The target is a DUF2271 domain-containing protein from Gammaproteobacteria, possibly a single domain of it: MSGASQADELKVTLPRMSVAEYHAPYVAVWLADGKNKRVKDIAVWYDMEMENAKGEKWLKDLRLWWRRSGRSADMPLDGVSGATRRPGEHSIDLGNTFADIPAGEYTLNVEAARELGGREVVSVPVTLPVTSAQHQSADGESEIEKIELTLER

The starting design is a minibinder of 63 residues: NKFFQNMEGLSPEQRARKKEIITLLEYVVRYLDLQDATDDEDKIAYYDQRITALKRRIRYLQQ

The site has two neighboring parts. A helical stretch of the target presents Trp58 and Trp66 among charged side chains, including Lys57, Lys60, Asp61, Arg63, Arg67 and Arg71. Beside it, target loops and strands supply the segment around Glu21 and His23 and the run from Arg114 to Gly118. The binder covers this surface with two helices, the loop between them and an N-terminal tail.

Every structure and outcome here comes from computational prediction, and none has been confirmed by experiment. Each design makes mutations in the best binder so far, called the parent, and replaces it only if predicted to be better.

The first design combines V28M and R59T. In the parent, Val28 rests on target Trp58, while Arg59 lies against target Gly117 and hydrogen-bonds to its backbone. The variant's predicted binding parallels the parent's. Met28 still meets the tryptophan, but Thr59 only grazes target Leu116 and Gly117. The arginine's hydrogen bond therefore seems dispensable, unless other shifts compensate for it. Neither mutation is kept.

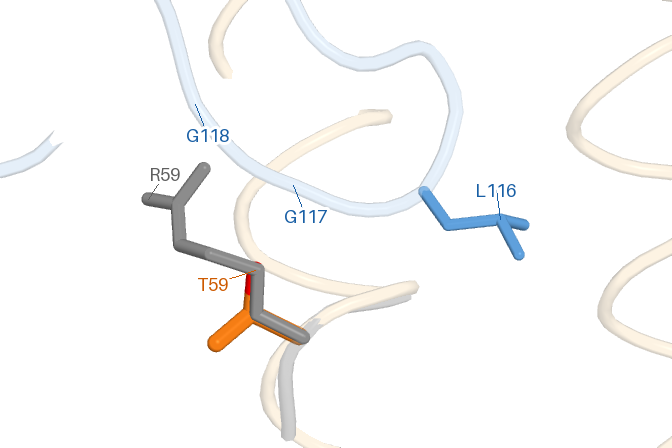
R59T is shown with the old side chain in gray, the new one in orange, and target Leu116, Gly117 and Gly118 in blue. Dashes in these pictures mark polar contacts in a single prediction; only those that persist from model to model count as bonds in the text.

D39A and I58A shorten two binder side chains: Asp39, which forms a salt bridge from the connecting loop to target Arg71, and Ile58, which meets target Leu116 from the second helix. This design is expected to associate about as readily as the parent. Ala39 has no stable partner and Ala58 hardly reaches the leucine, suggesting that neither original contact is essential here.

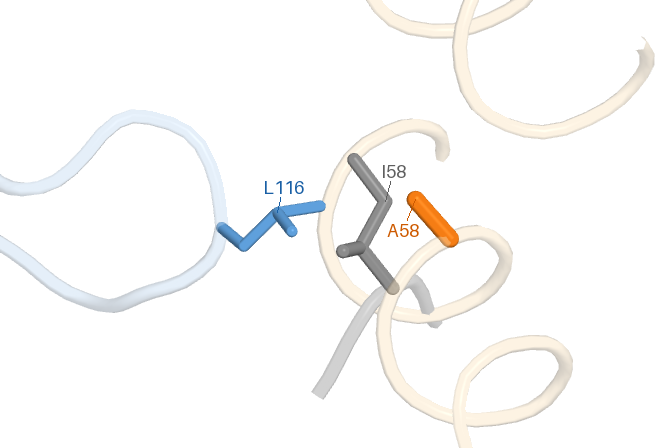
I58A is shown beside target Leu116.

I51K puts a charge on the binder's second helix, where Ile51 lies against target Arg63. The variant loses predicted affinity. Lys51 forms a salt bridge with target Asp61, but both it and binder Leu32 are now out of contact with Arg63. An arginine offers a hydrocarbon stem as well as a charge, and covering that stem may be worth more than the new ion pair.

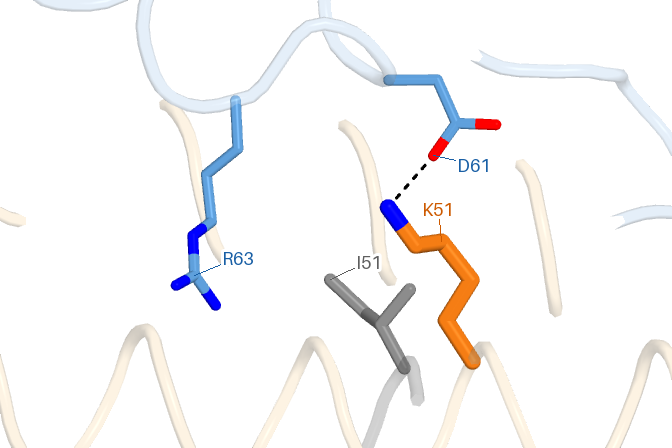
I51K is shown with target Asp61 and Arg63.

The next design pairs L25F with I44N. Leu25, on the binder's first helix, sits against target Glu115 and Leu116, and Ile44, on the second, touches target Arg67. Modelled binding falls far short of the parent's. Both new residues keep those partners, and Phe25 also reaches target Trp58, while binder Gln62 loses contacts with target Glu21 and Leu116. The ring may be too bulky to let the binder settle, though this pair alone cannot assign the blame.

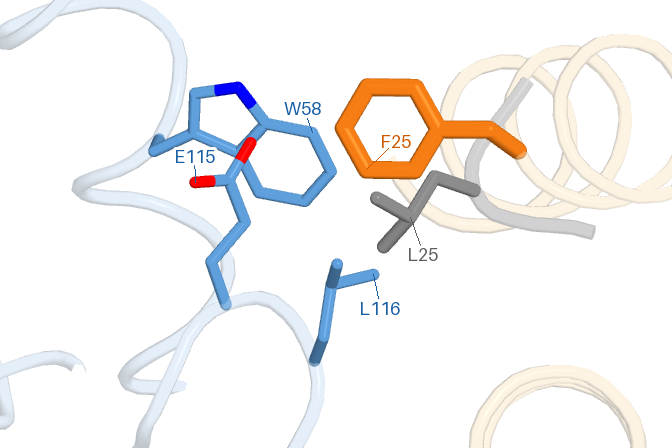
L25F is shown among target Trp58, Glu115 and Leu116.

K2R and V29M change Lys2, a tail residue with no stable target contact, and Val29, which touches target Trp58 from the first helix. The design is predicted to associate more readily than the parent. Met29 spans target Lys57 and Trp58, whereas Arg2 just brushes target Met50. The longer, flexible methionine plausibly covers more nonpolar surface, although either mutation could contribute. Both carry forward in the new parent.

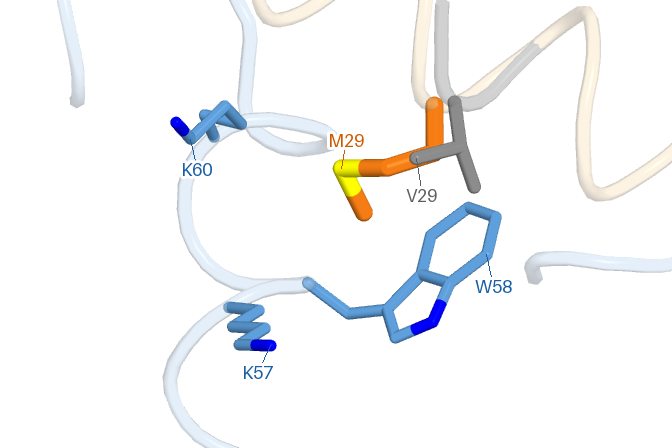
V29M is shown with target Lys57, Trp58 and Lys60.

M29E and Q62R replace that methionine on target Lys57 and Trp58, along with Gln62, which touches target Leu116 from the end of the second helix. The variant suffers a large loss of computed affinity. Glu29 retains only the tryptophan contact, while Arg62 keeps the leucine and hydrogen-bonds to the backbone of target Glu21. Pressing a carboxylate against an aromatic surface is a likely cost, since the charge must shed water, but the arginine may share responsibility.

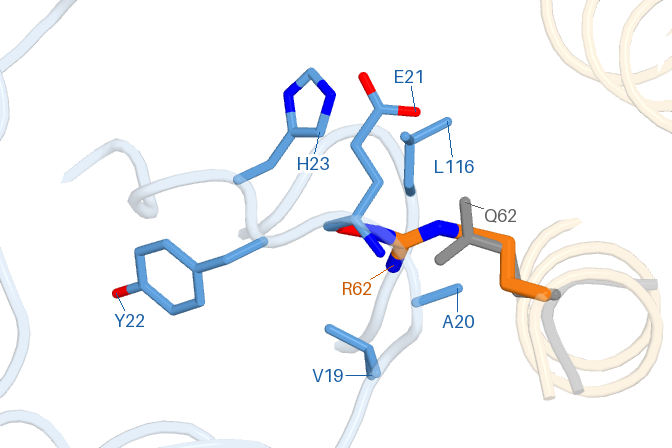
Q62R is shown with target Val19 through His23 and Leu116.

F3K comes with M29A. Binder Phe3 nestles among target Glu21, His23 and Leu116, and Met29 covers target Lys57 and Trp58. In predicted binding, this design underperforms the parent. Lys3 finds no lasting partner, and Ala29 touches only the tryptophan. Binder Phe4 moves onto target Glu21 and Leu116, but apparently cannot make up for the nonpolar contact removed at two places.

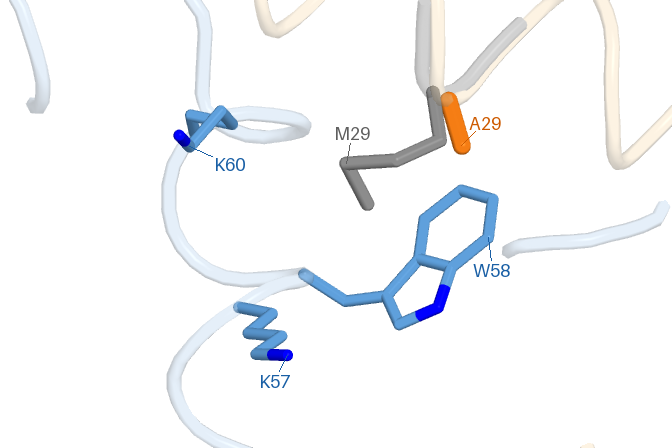
M29A is shown beside target Lys57, Trp58 and Lys60.

F4N alters the tail at Phe4, which has no consistent target contact in the parent. The variant is expected to associate more readily. Asn4 makes a backbone hydrogen bond to target Glu21, and binder Arg2 gains backbone-mediated hydrogen bonds with target His23 and Ala24. Replacing an unengaged ring with a small polar group seems to let the tail lie along the target loop. This design becomes the parent.

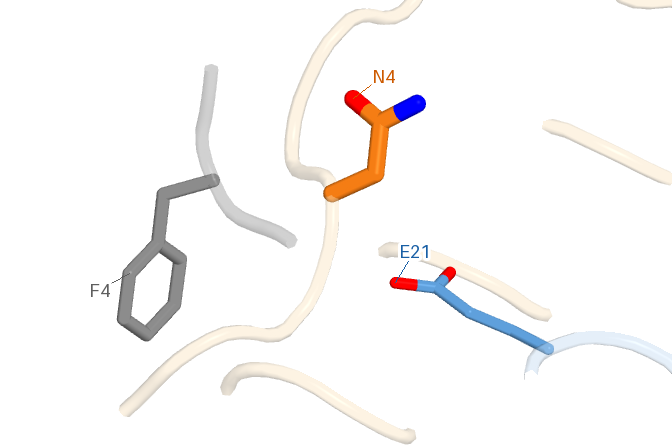
F4N is shown next to target Glu21.

N1H changes the tip of the tail, where Asn1 now touches target Trp58 and Glu115. The binder keeps its predicted affinity. His1 contacts only the tryptophan, and binder Gln35, Thr38 and Asp39 pick up polar contacts with target Arg67. These additions bring no clear benefit, so the parent stays.

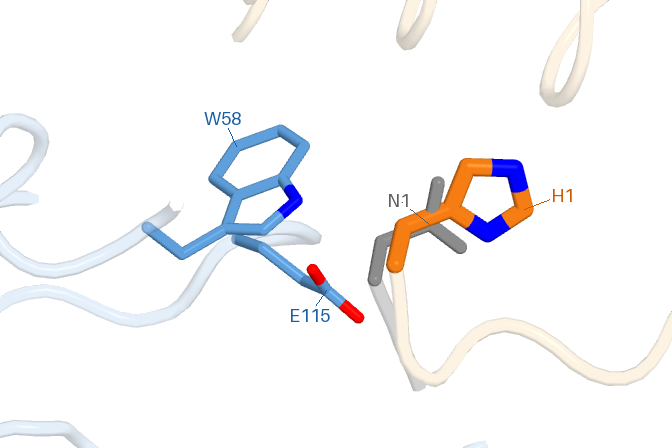
N1H is shown with target Trp58 and Glu115.

D36S and I58Y act on different helices. Binder Asp36 forms a salt bridge with target Lys60 and both touches and hydrogen-bonds to target Trp66, while Ile58 leans on target Leu116. Computed binding is far below the parent's. Ser36 preserves the hydrogen bond but cannot supply the salt bridge. Tyr58 stays on the leucine, and the tail loses hydrogen bonds to target Glu21 and His23. Removing an acid from this basic patch is a plausible cause, though the tyrosine's bulk could also matter.

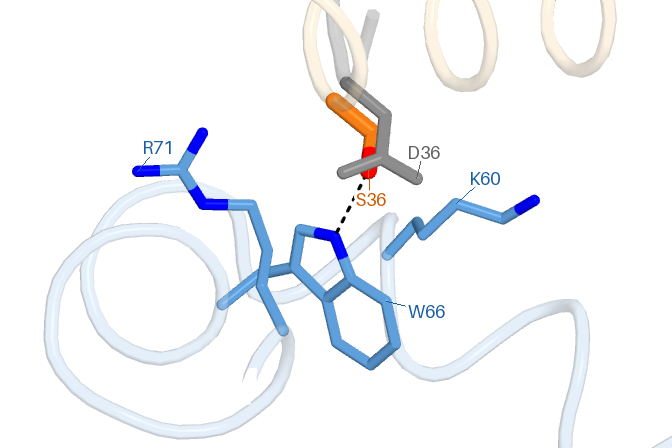
D36S is shown among target Lys60, Trp66 and Arg71.

N1M and R59M replace Asn1, on target Trp58 and Glu115, and Arg59, which contacts target Gly117 and bonds to its backbone. This design is predicted to associate more readily than the parent. Met1 rests on the tryptophan, Met59 lies across target Gly117 and Gly118, and binder Phe3 gains a backbone hydrogen bond to target Glu115. An aromatic ring and the exposed backbone of glycines may both suit a pliable nonpolar chain. The two contributions cannot be separated, and both mutations enter the parent.

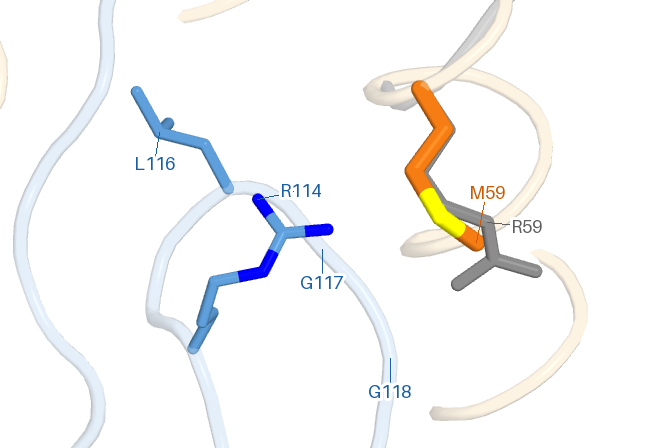
R59M is shown with target Arg114, Leu116, Gly117 and Gly118.

Q35A and T52S trim Gln35, whose backbone hydrogen-bonds to target Arg67, and Thr52, which now only skims target Arg63. The variant holds its modelled affinity. Ala35 grazes Arg63, Ser52 has no stable contact, and binder Glu41 gains a salt bridge with Arg67. Neither original side chain appears to bear much load, and the parent is unchanged.

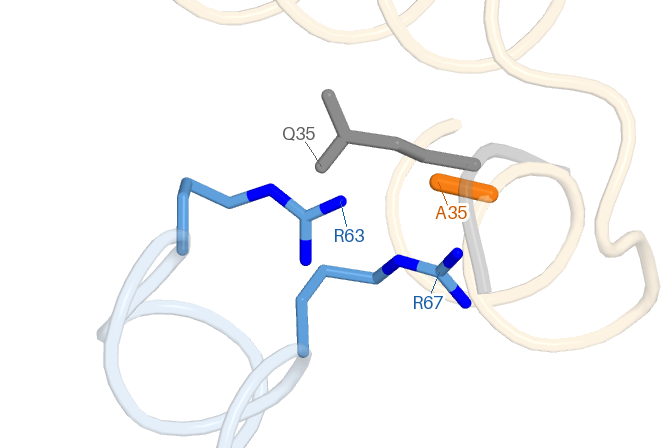
Q35A is shown near target Arg63 and Arg67.

Another design combines D42E with T52S, both on the second helix. Asp42 has no regular partner on the target, and Thr52 has only its glancing contact with target Arg63. Predicted binding matches the parent's. Glu42 remains unengaged and Ser52 just reaches the arginine, as one might expect of conservative changes at the margin of an interface.

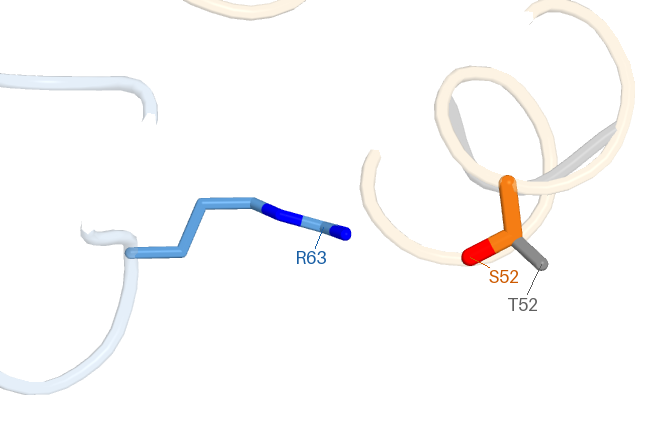
T52S is shown beside target Arg63.

M29Y and D36M both fall on the first helix. Met29 covers target Lys57 and Trp58, while Asp36 now pairs with target Lys60 and Arg71 and hydrogen-bonds to target Trp66. The design is expected to associate far less readily than the parent. Tyr29 trades Lys57 for target Glu115. Met36 fits against target Lys60, Arg63 and Trp66, but without the salt bridges or the bond to the tryptophan. Binder Val28 and Leu32 also leave target Trp58, so lost charge pairing and crowding by the tyrosine are both reasonable explanations.

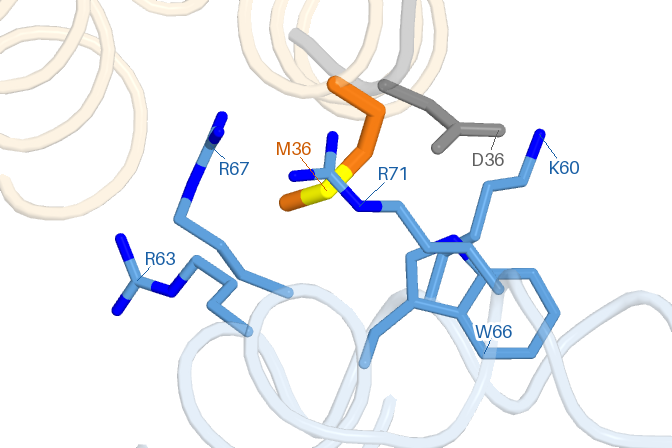
D36M is shown with target Lys60, Arg63, Trp66, Arg67 and Arg71.

I51Y and K55R enlarge neighbors on the second helix. Ile51 touches target Arg63, and Lys55 pairs with target Asp61 while bonding to the backbone of target Arg114 and Glu115. Predicted affinity drops. Tyr51 keeps Arg63 and adds a hydrogen bond to Asp61, and Arg55 keeps the salt bridge but loses Arg114. Farther away, binder Gln35, Thr38 and Asp39 release target Arg67, which suggests that the larger side chains shift how the binder sits.

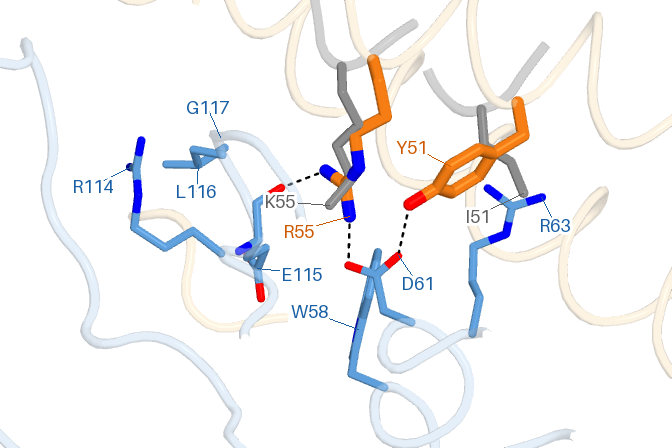
K55R and I51Y are shown with target residues including Asp61, Arg63, Arg114 and Glu115.

R2K is paired with L25Q. In this parent, Arg2 lies against target His23, Tyr26, Asp47 and Met50 and bonds to the backbone of target Ala24, while Leu25 rests on target Glu115 and Leu116. The variant's modelled binding trails the parent's. Lys2 forms a salt bridge with Asp47 but gives up Ala24, Tyr26 and Met50. Gln25 keeps its neighbors and adds a hydrogen bond to Glu115. The new polar links probably fail to repay the loss of arginine's broad contact, leucine's nonpolar surface, or both.

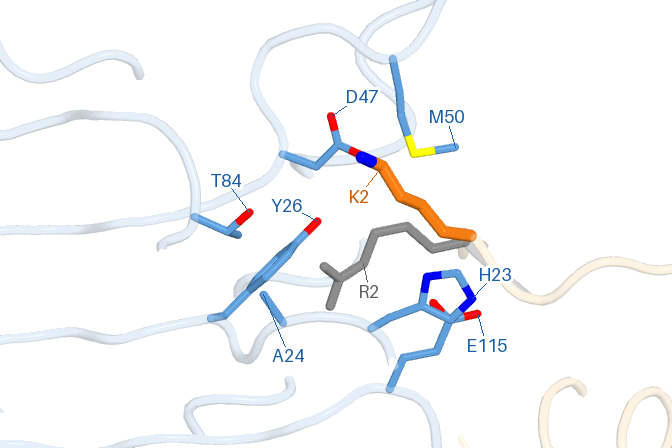
R2K is shown with target residues including His23, Ala24, Tyr26, Asp47 and Met50.

F3M replaces Phe3, which touches target Glu21 and Leu116 and makes a backbone hydrogen bond to target Glu115. This design is predicted to associate as readily as the parent. Met3 reproduces those contacts, so a sizeable nonpolar side chain seems sufficient, whether or not it is aromatic. The parent retains Phe3.

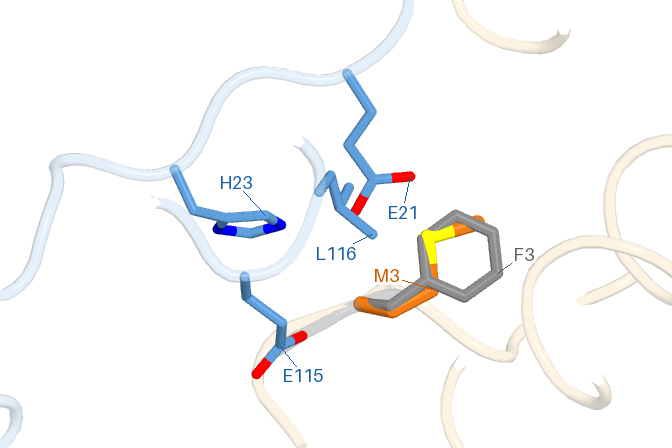
F3M is shown among target Glu21, His23, Glu115 and Leu116.

L25F, made on its own, replaces the leucine lying against target Glu115 and Leu116. The binder's predicted affinity falls steeply. Phe25 again adds target Trp58 to its contacts, but binder Met1 loses that tryptophan and binder Arg2 loses target Tyr26 and Asp47. The ring probably crowds a space that leucine already fits, disturbing the tail. This mutation could therefore also account for the earlier result with I44N.

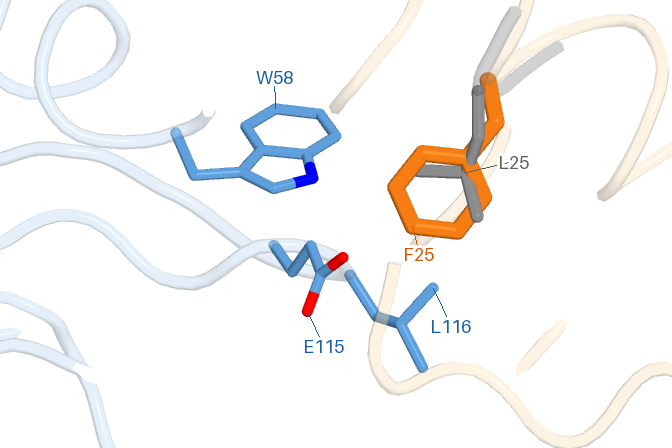
L25F is shown against target Trp58, Glu115 and Leu116.

The best design overall carries N1M, K2R, F4N, V29M and R59M, and is predicted to bind far better than the start, with a confidently modelled interface. Its sequence is: MRFNQNMEGLSPEQRARKKEIITLLEYVMRYLDLQDATDDEDKIAYYDQRITALKRRIMYLQQ

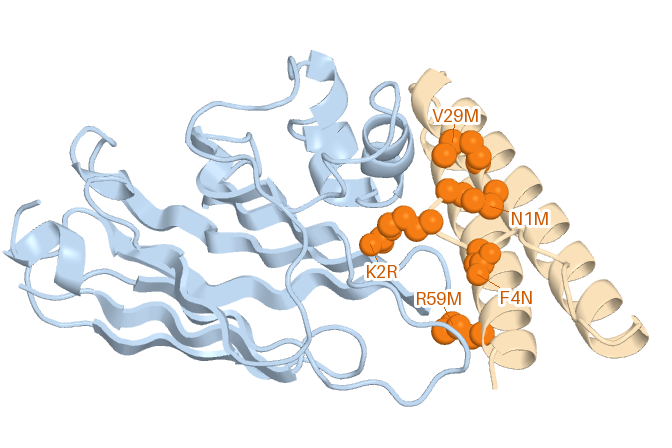
The whole final complex is shown with the target in pale blue, the binder in pale orange, and the side chains that differ from the start as orange spheres.

The predictions favor a binder with a well-fitted nonpolar face on its first helix. Leu25 sits on target Glu115 and Leu116, while binder Val28, Met29 and Leu32 gather around target Trp58. Leucine is the best residue tried at position 25 and methionine the best at 29, although the evidence for 29 comes entirely from paired mutations. Beside this face, the favored designs keep an acid at binder position 36 for target Lys60, Trp66 and Arg71. On the second helix, they place Ile51 against target Arg63, Lys55 against target Asp61, and methionine at 59 over the target's glycines.

In the binder's tail, the predictions favor methionine at 1, arginine at 2, a large nonpolar residue at 3 and asparagine at 4, with F4N the only gain traced to a single mutation. Binder positions 35, 39, 42 and 52 appear tolerant of the changes tried. The clearest things to avoid are phenylalanine at 25 and lysine at 51. Paired mutations also argue against removing the acid at 36, putting a charged, tiny or aromatic residue at 29, and enlarging 51 and 55 together. On this target, an added contact is a poor guide to predicted affinity unless one also checks what the rest of the binder gives up.